The target is a PAS domain-containing protein from Rhodospirillales. Its site combines hydrophobic side chains from strands, loops and short helices with polar and charged neighbours.

Target sequence: MSQKAAPSLELDDSRLQRLFAYWLEKRGDRPFPAKAAIDPVEFSYILGYVTLVDVEASPRRYRFRLDGSILVALSGADYTGRYLDELPGAEYVAFIKDTYDRVVDSGEPHRYRKNGLFDQQHFSEETIILPLGDNPPAVDMLMVAVIPGDLPHQEEGKVVL

Starting minibinder, 91 residues: MEELIKEINDTVVEIYKNNKDKDWIELSKKESDLLLKIFKKYSAEEVLEALRIAVKEVKKDGEFSKSEKNKRLEILLIIKSLEDWFIFKNE

Predicted starting complex, target first:
């Protein structure tokens, strides 16, 4: 029943807070949970907002194993099976790579909030990146949860969801 | 198995009726068939509870409008998410 002291992340969204607590519980005494420890019926409150990313080594590459279905609907693109370095939008891709690299290098979770301009529309997101791996200290998967703050404005008839 | 699909439909109707949404139409056979695949690993109670929670949380985002298209899309997206995770967990 005893748990070691938890690292803290300052999270605004309650679903992200719950997911982080879940990750901490599954981690236990390990640096991060094994992939098998994660079960979708146990984090149903954020289903569809979670993307899984495979971390390949030598060279390091990130492949989207599963893209959250709500995130796909909001963005209009399903990147499942694609590599991060193959996506359009070099500046945003570089930002994402930096955040994933940070987590893989440290083995520690990372949180960010980003506001920006995409296709002349403002957006915001709160995101956590949670490492997973079967053979610590190697991180072989990232569990990435993205909660949009404001949806991009679009003309009627375009995807706003 | 038909009882489980009925329970799923009844649960979804309850969720949307409790939110004053009278336009809900039942899950299609395709949607129901997707859920039946998930029952190979999860009990019906686990799936129904996950669905109830997921739909409730998606509706809080406000941008899933009250149109029939968006309500059905919510359910399909949640079912899709469960299926994707089921495939991943069984690799």
């Amino acid at each position: 029943m005893s748990q070691k002291a938890a690292p803290s992340l300052e999270l605004d969204d309650s679903r992200l807070q719950r997911l982080f607590a879940y990750w901490l519980e599954k981690r236990g005494d390990r640096p991060f949970p094994a992939k098998a420890a994660i079960d979708p019926v146990e984090f149903s409150y954020i289903l569809g907002y979670v993307t899984l990313v495979d971390v390949e080594a030598s060279p390091r590459r990130y492949r989207f194993r599963l893209d959250g279905s709500i995130l796909v609907a909001l963005s209009g693109a399903d990147y499942t099976g694609r590599y991060l370095d193959e996506l359009p939008g070099a500046e945003y891709v570089a930002f994402i790579k930096d955040t994933y690299d940070r987590v893989v290098d440290s083995g520690e979770p990372h949180r960010y909030r980003k506001n920006g301009l995409f296709d002349q529309q403002h957006f915001s997101e709160e995101t956590i990146i949670l490492p997973l791996g079967d053979n610590p200290p190697a991180v072989d998967m990232l569990m990435v949860a993205v909660i949009p703050g404001d949806l991009p404005h679009q003309e009627e008839g375009k995807v706003v969801l | 198995m038909e009882e489980l699909i009925k329970e799923i439909n009844d649960t979804v109707v309850e969720i949307y009726k409790n939110n004053k949404d009278k336009d809900w139409i039942e899950l299609s056979k395709k949607e129901s068939d997707l859920l039946l695949k998930i029952f190979k690993k999860y009990s019906a109670e686990e799936v129904l509870e996950a669905l109830r929670i997921a739909v409730k949380e998606v509706k809080k985002d406000g941008e899933f409008s009250k149109s029939e298209k968006n309500k059905r899309l919510e359910i399909l997206l949640i079912i899709k998410s469960l299926e994707d995770w089921f495939i991943f967990k069984n690799e």

The binder initially lays its fourth helix across target residues including Pro40, Leu47, Leu52 and Ile70. All structures and binding effects here are computed estimates, still to be confirmed by experiment.

## Step 1: Trp85 and others

The predicted effect of binder Ile53 to His, Glu63 to Trp, Leu77 to Asn and Trp85 to Phe is detrimental. Trp85 originally touches a hydrophobic patch including target Ile38, Phe43 and Leu66, which a smaller ring may fill poorly, but the variant has no reliable pose.

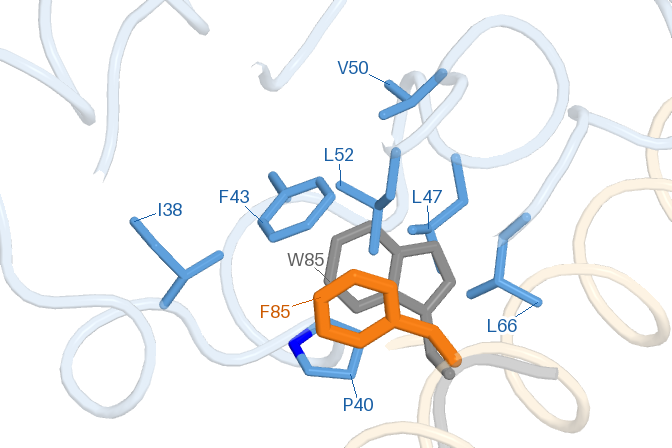
Trp85 to Phe near target Ile38, Phe43 and Leu66, with the old side chain gray, the new orange and the target blue. The close-ups each come from a single predicted structure, whose polar contacts are dashed; only those that persist from model to model count as bonds in the text.

## Step 2: Asn70 and Lys89

In this binder, Asn70 to Leu with Lys89 to Leu reduces predicted binding. The pose is uncertain, but leucine cannot reproduce the lysine's hydrogen bonds to the backbone of target Ala36 and Ile38.

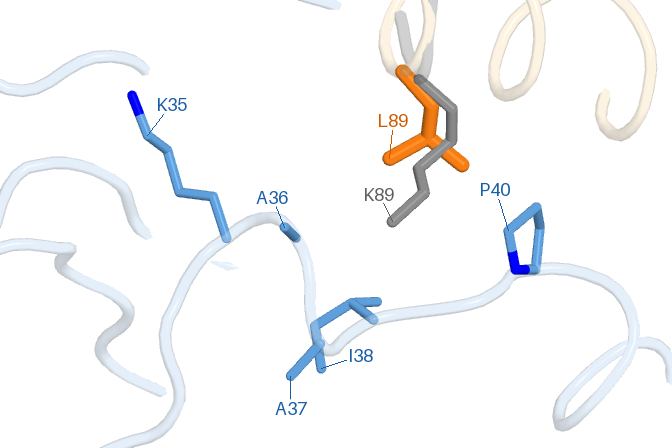
Lys89 to Leu near target Ala36 and Ile38.

## Step 3: Glu63 and others

After binder Ser28 to Thr, Leu34 to Met, Glu63 to Ile and Ile75 to Leu, computed affinity is lower. Only Glu63 starts with a steady contact, to target Leu151, and without a dependable new pose the loss is unexplained.

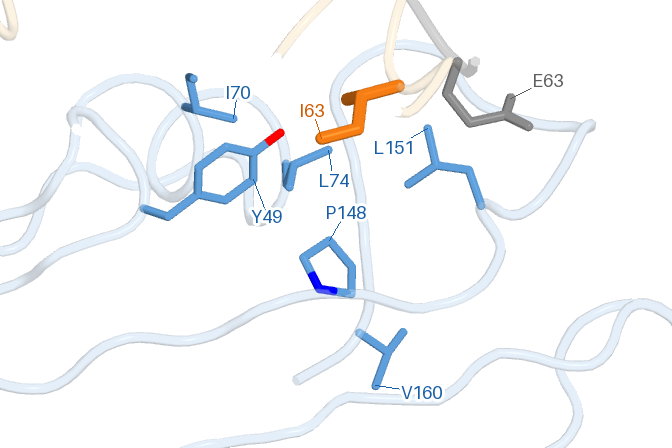
Glu63 to Ile near target Ile70 and Leu151.

## Step 4: Phe88 and others

The expected effect of binder Thr11 to Val, Lys37 to Glu, Glu83 to Leu and Phe88 to Tyr is beneficial, and this becomes the working design. Of these, only the tyrosine touches the target, retaining its Leu52, Arg65 and Met141 and adding Leu66. The pose shifts and binder Asp61 pairs with target Arg18, so credit is hard to assign.

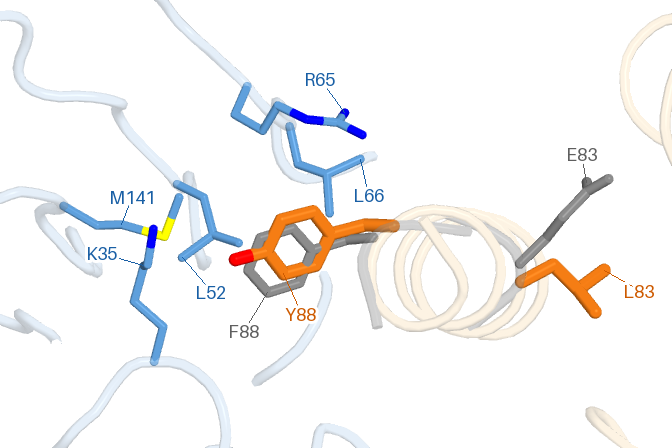
Phe88 to Tyr and Glu83 to Leu, with target Leu52, Arg65, Leu66 and Met141.

## Step 5: Glu57 and Glu91

In this binder, Glu57 to Ser with Glu91 to Ser leaves predicted binding about level, and neither is kept. The serines hydrogen-bond to target Ser44 and Arg65 respectively, suggesting that the original salt bridge to that arginine is replaceable.

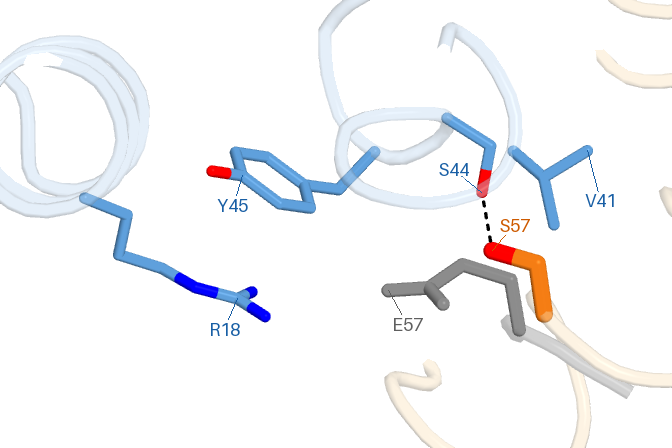
Glu57 to Ser near target Ser44 and Tyr45.

## Step 6: Leu77, Tyr88 and others

After binder Glu63 to Tyr, Ser65 to Ile, Leu77 to Tyr and Tyr88 to Gln, modelled affinity is far lower. Tyrosine may crowd the leucine's place against target Ser69, Ile70 and Ala73, while glutamine removes a packing ring, but no trustworthy pose confirms either idea.

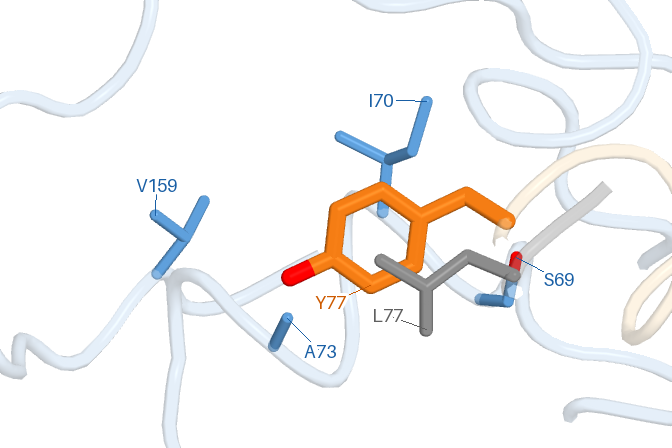
Leu77 to Tyr near target Ser69, Ile70 and Ala73.

## Step 7: Glu57 and Tyr88

Essentially no effect on affinity is expected from binder Glu57 to Ile and Tyr88 to Trp, so the working design stands. Isoleucine touches target Ser44 without the old hydrogen bond. Tryptophan keeps target Leu52, Arg65 and Met141, trading Leu66 for Lys35, so a larger ring apparently fits.

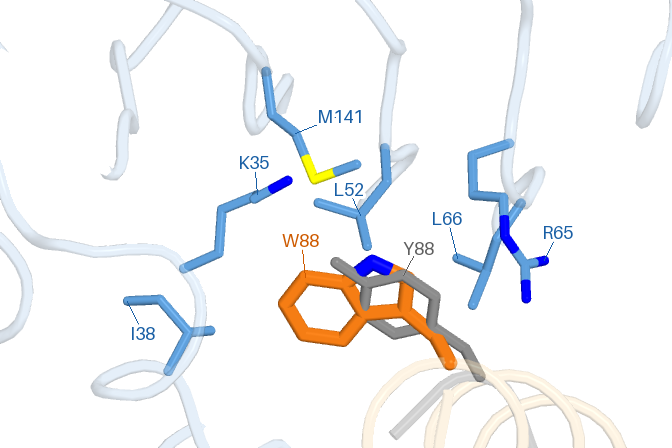
Tyr88 to Trp near target Lys35, Leu52, Arg65 and Met141.

## Step 8: Leu82 and Ile87

In this binder, Leu82 to Phe with Ile87 to Glu boosts predicted binding, and both are carried forward. Phenylalanine retains target Leu47 and exchanges Pro40 for Val41, while binder position 87 stays off the interface. The ring may cover this nonpolar surface better, though its contribution is not isolated.

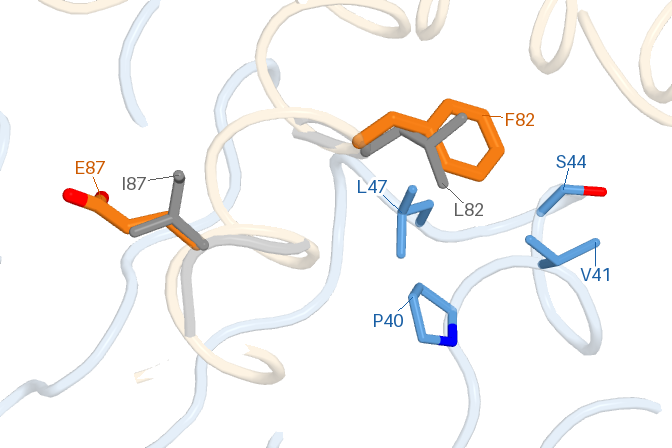
Leu82 to Phe and Ile87 to Glu, with target Pro40, Val41 and Leu47.

## Step 9: Ser67 and Phe86

After binder Ser67 to Glu and Phe86 to Tyr, computed affinity is far higher, and both join the working design. Neither new residue makes a steady contact, although the phenylalanine touches target Pro40 and Val41. Instead the pose shifts: binder Trp24 settles against target Arg15 and Tyr45, and binder Glu26 forms a salt bridge with target Arg18. The gain is probably indirect.

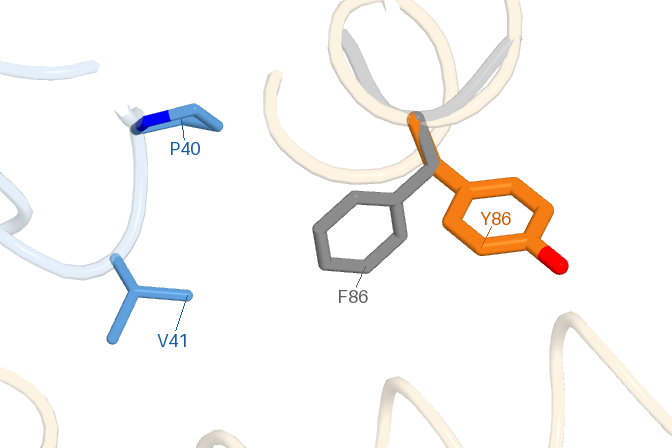
Phe86 to Tyr, with target Pro40 and Val41.

## Step 10: Leu77, Phe82 and others

The predicted effect of binder Ile25 to Leu, Leu77 to Val, Phe82 to Leu and Tyr88 to Pro is severely detrimental. Binder position 82 keeps its partners, but valine no longer reaches target Ala73 or Val159. Proline gives up the tyrosine's packing, merely grazes target Arg65 and may distort the helix.

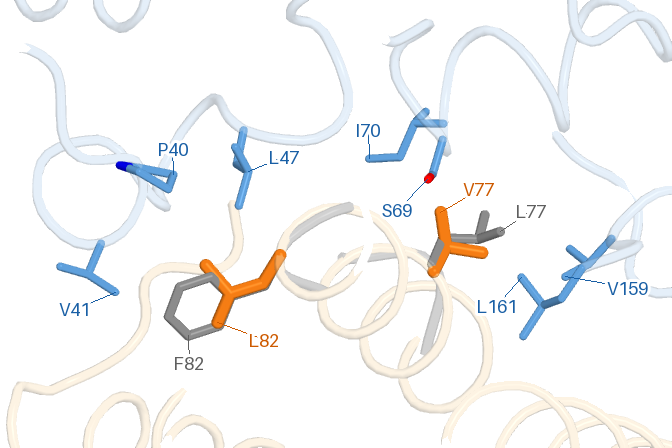
Leu77 to Val and Phe82 to Leu near target Val41, Leu47, Ser69 and Ile70.

## Step 11: Arg52, Leu77 and others

In this binder, Leu36 to Gln, Arg52 to Pro, Asn70 to Gly and Leu77 to Phe sharply reduce modelled binding. The arginine's hydrogen bond to target Leu161 disappears, phenylalanine misses target Val159, and a shifted pose breaks contacts made by binder Trp24 and Glu26. Proline and glycine may also destabilize their helices.

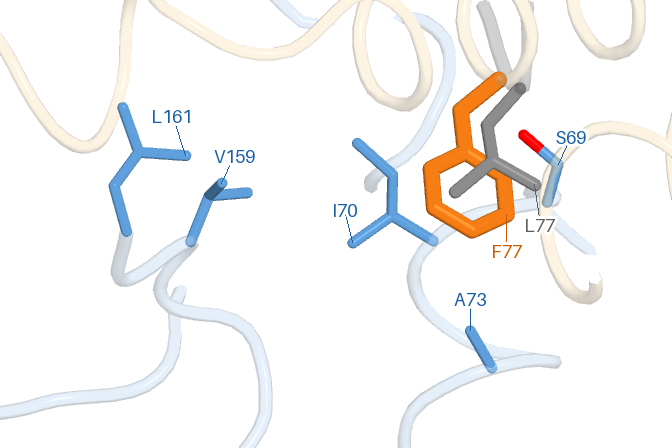
Leu77 to Phe, with target Ser69, Ile70, Ala73 and Val159.

## Step 12: Leu77 and Tyr88

After binder Leu77 to Thr and Tyr88 to Asp, expected affinity is lower. Threonine, shorter and more polar, loses target Ala73 and Val159. Aspartate leaves target Leu52 and Met141 but forms salt bridges with Lys35 and Arg65. Either loss of packing could be responsible.

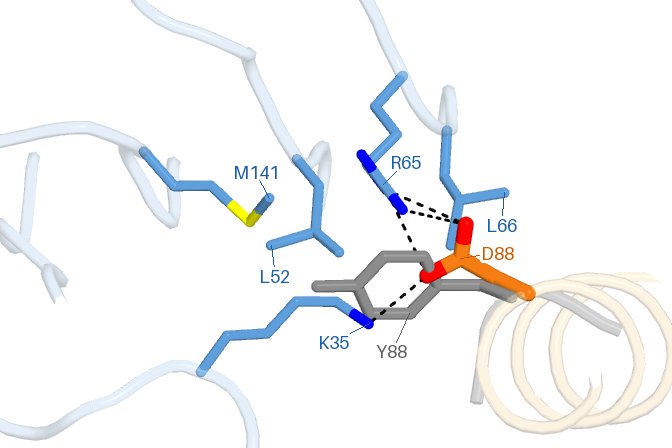
Tyr88 to Asp near target Lys35 and Arg65.

## Step 13: Ser81 and others

The computed effect of binder Trp24 to Tyr, Arg52 to Lys, Ser81 to Asp and Lys89 to Phe is strongly detrimental. The pose shifts, the first two positions disengage, and phenylalanine forfeits the hydrogen bonds to target Ala36 and Ile38. Aspartate adds one to target Gly48, but its charge may be costly beside target Leu47.

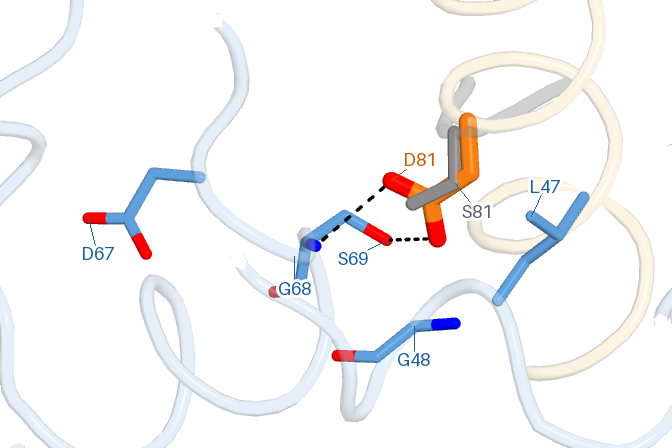
Ser81 to Asp near target Leu47, Gly48 and Ser69.

## Step 14: Trp85, Tyr88 and others

In this binder, Ser43 to Gly, Asn70 to Asp, Trp85 to Ala and Tyr88 to Phe reduce predicted binding. Phenylalanine preserves the tyrosine's contacts, whereas alanine retains only target Pro40 from the tryptophan's broad hydrophobic patch. That vacancy is the likeliest cause.

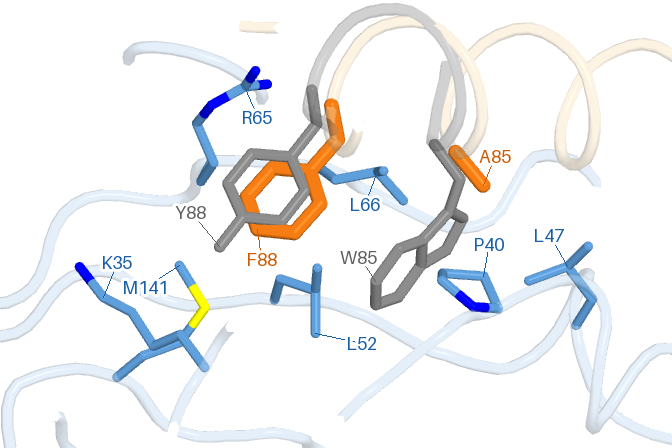
Trp85 to Ala and Tyr88 to Phe near target Pro40, Leu52 and Arg65.

## Step 15: Phe82 and others

After binder Leu27 to Val, Leu48 to Lys, Asn70 to Glu and Phe82 to Met, modelled affinity is about the same, and none is kept. Valine maintains the hydrogen bond to target Ser44, which uses the binder's backbone. Methionine loses target Pro40 and Val41 but holds Leu47, which may suffice.

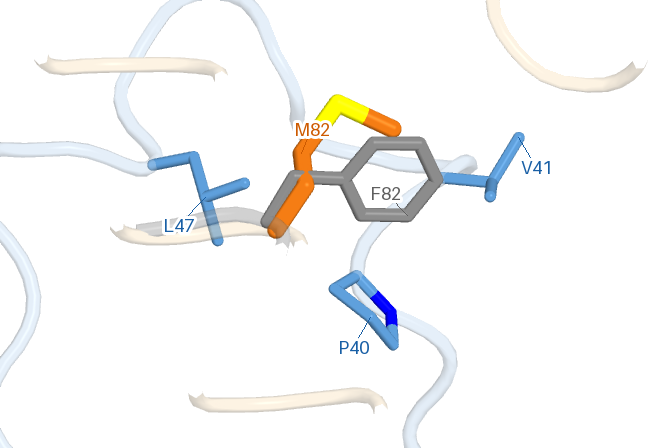
Phe82 to Met, with target Pro40, Val41 and Leu47.

## Step 16: Glu26 and Glu74

The expected effect of binder Glu26 to Arg and Glu74 to Asp is highly detrimental. Binder Glu74 only brushes the target, so the likelier cause is the charge reversal, which removes the salt bridge to target Arg18. The pose shifts, and binder Trp24 and Leu27 lose contacts too.

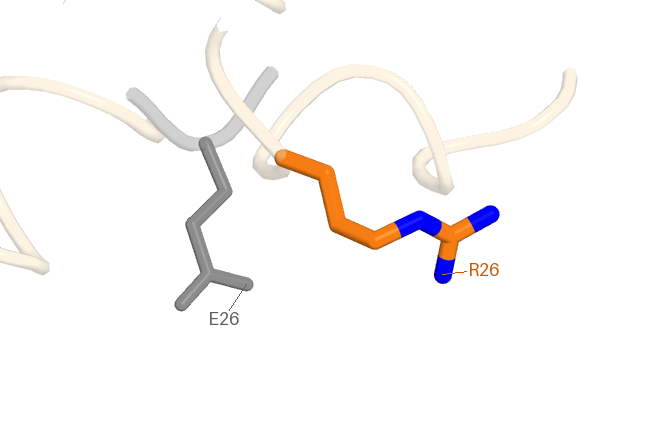
Glu26 to Arg, with the old binder overlaid on the new pose and no target residue near enough to draw.

## Step 17: Trp24 and Tyr88

In this binder, Trp24 to Ile with Tyr88 to Asp does not appreciably alter predicted binding, and neither is adopted. Isoleucine still rests against target Arg15 and Tyr45, while aspartate's salt bridge to target Arg65 may offset the lost ring. This points to the threonine as the likelier liability in step 12.

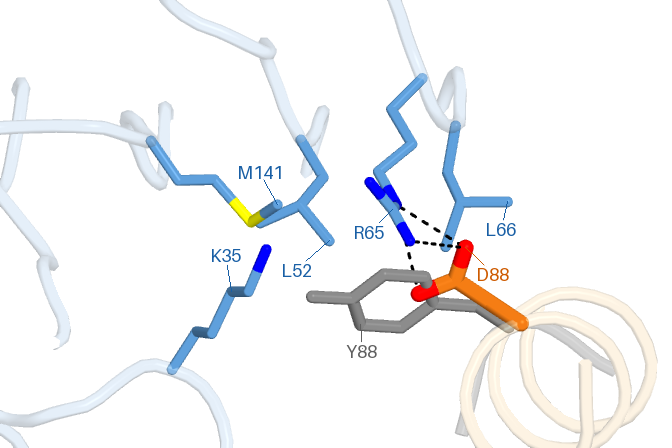
Tyr88 to Asp near target Arg65 and Leu66.

## What the target wants

The best design comes from step 9, includes the substitutions of steps 4 and 8, and is predicted to bind far better than the start, in a confidently modelled pose.

Final sequence: MEELIKEINDVVVEIYKNNKDKDWIELSKKESDLLLEIFKKYSAEEVLEALRIAVKEVKKDGEFSKEEKNKRLEILLIIKSFLDWYEYKNE

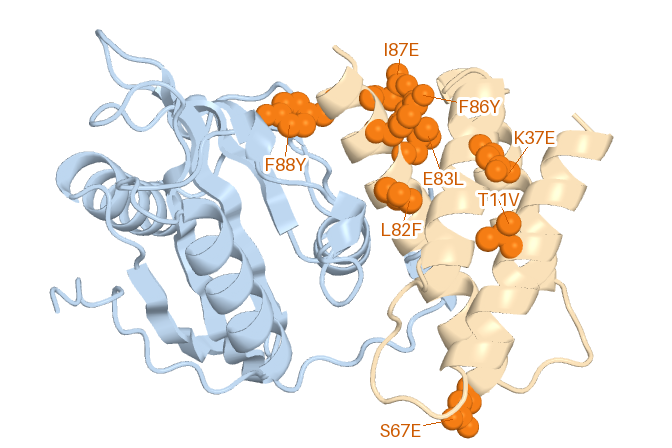
The final complex, with the target pale blue, the binder pale orange and side chains that differ from the start as orange spheres.

The predictions favor an interface built on the binder's fourth helix: leucine at 77 against target Ile70, Ala73 and Val159, a small polar serine at 81, a hydrophobic residue at 82 on target Leu47, tryptophan at 85, and lysine at 89 to hydrogen-bond to the target's backbone. Binder position 88 accepts an aromatic ring or, apparently, an acid paired with target Arg65.

They also favor a binder loop with a hydrophobic residue at 24, glutamate at 26 facing target Arg18, and the backbone of 27 bonded to target Ser44. Binder Glu67 and Tyr86 together seem to promote this pose, in which binder Arg52 and Lys59 hydrogen-bond to the target's C-terminal tail.

Since substitutions come in groups, these preferences are inferences. The predictions argue against shrinking binder Trp85, replacing Leu77, reversing the charge at 26, or putting proline into the contacting helices.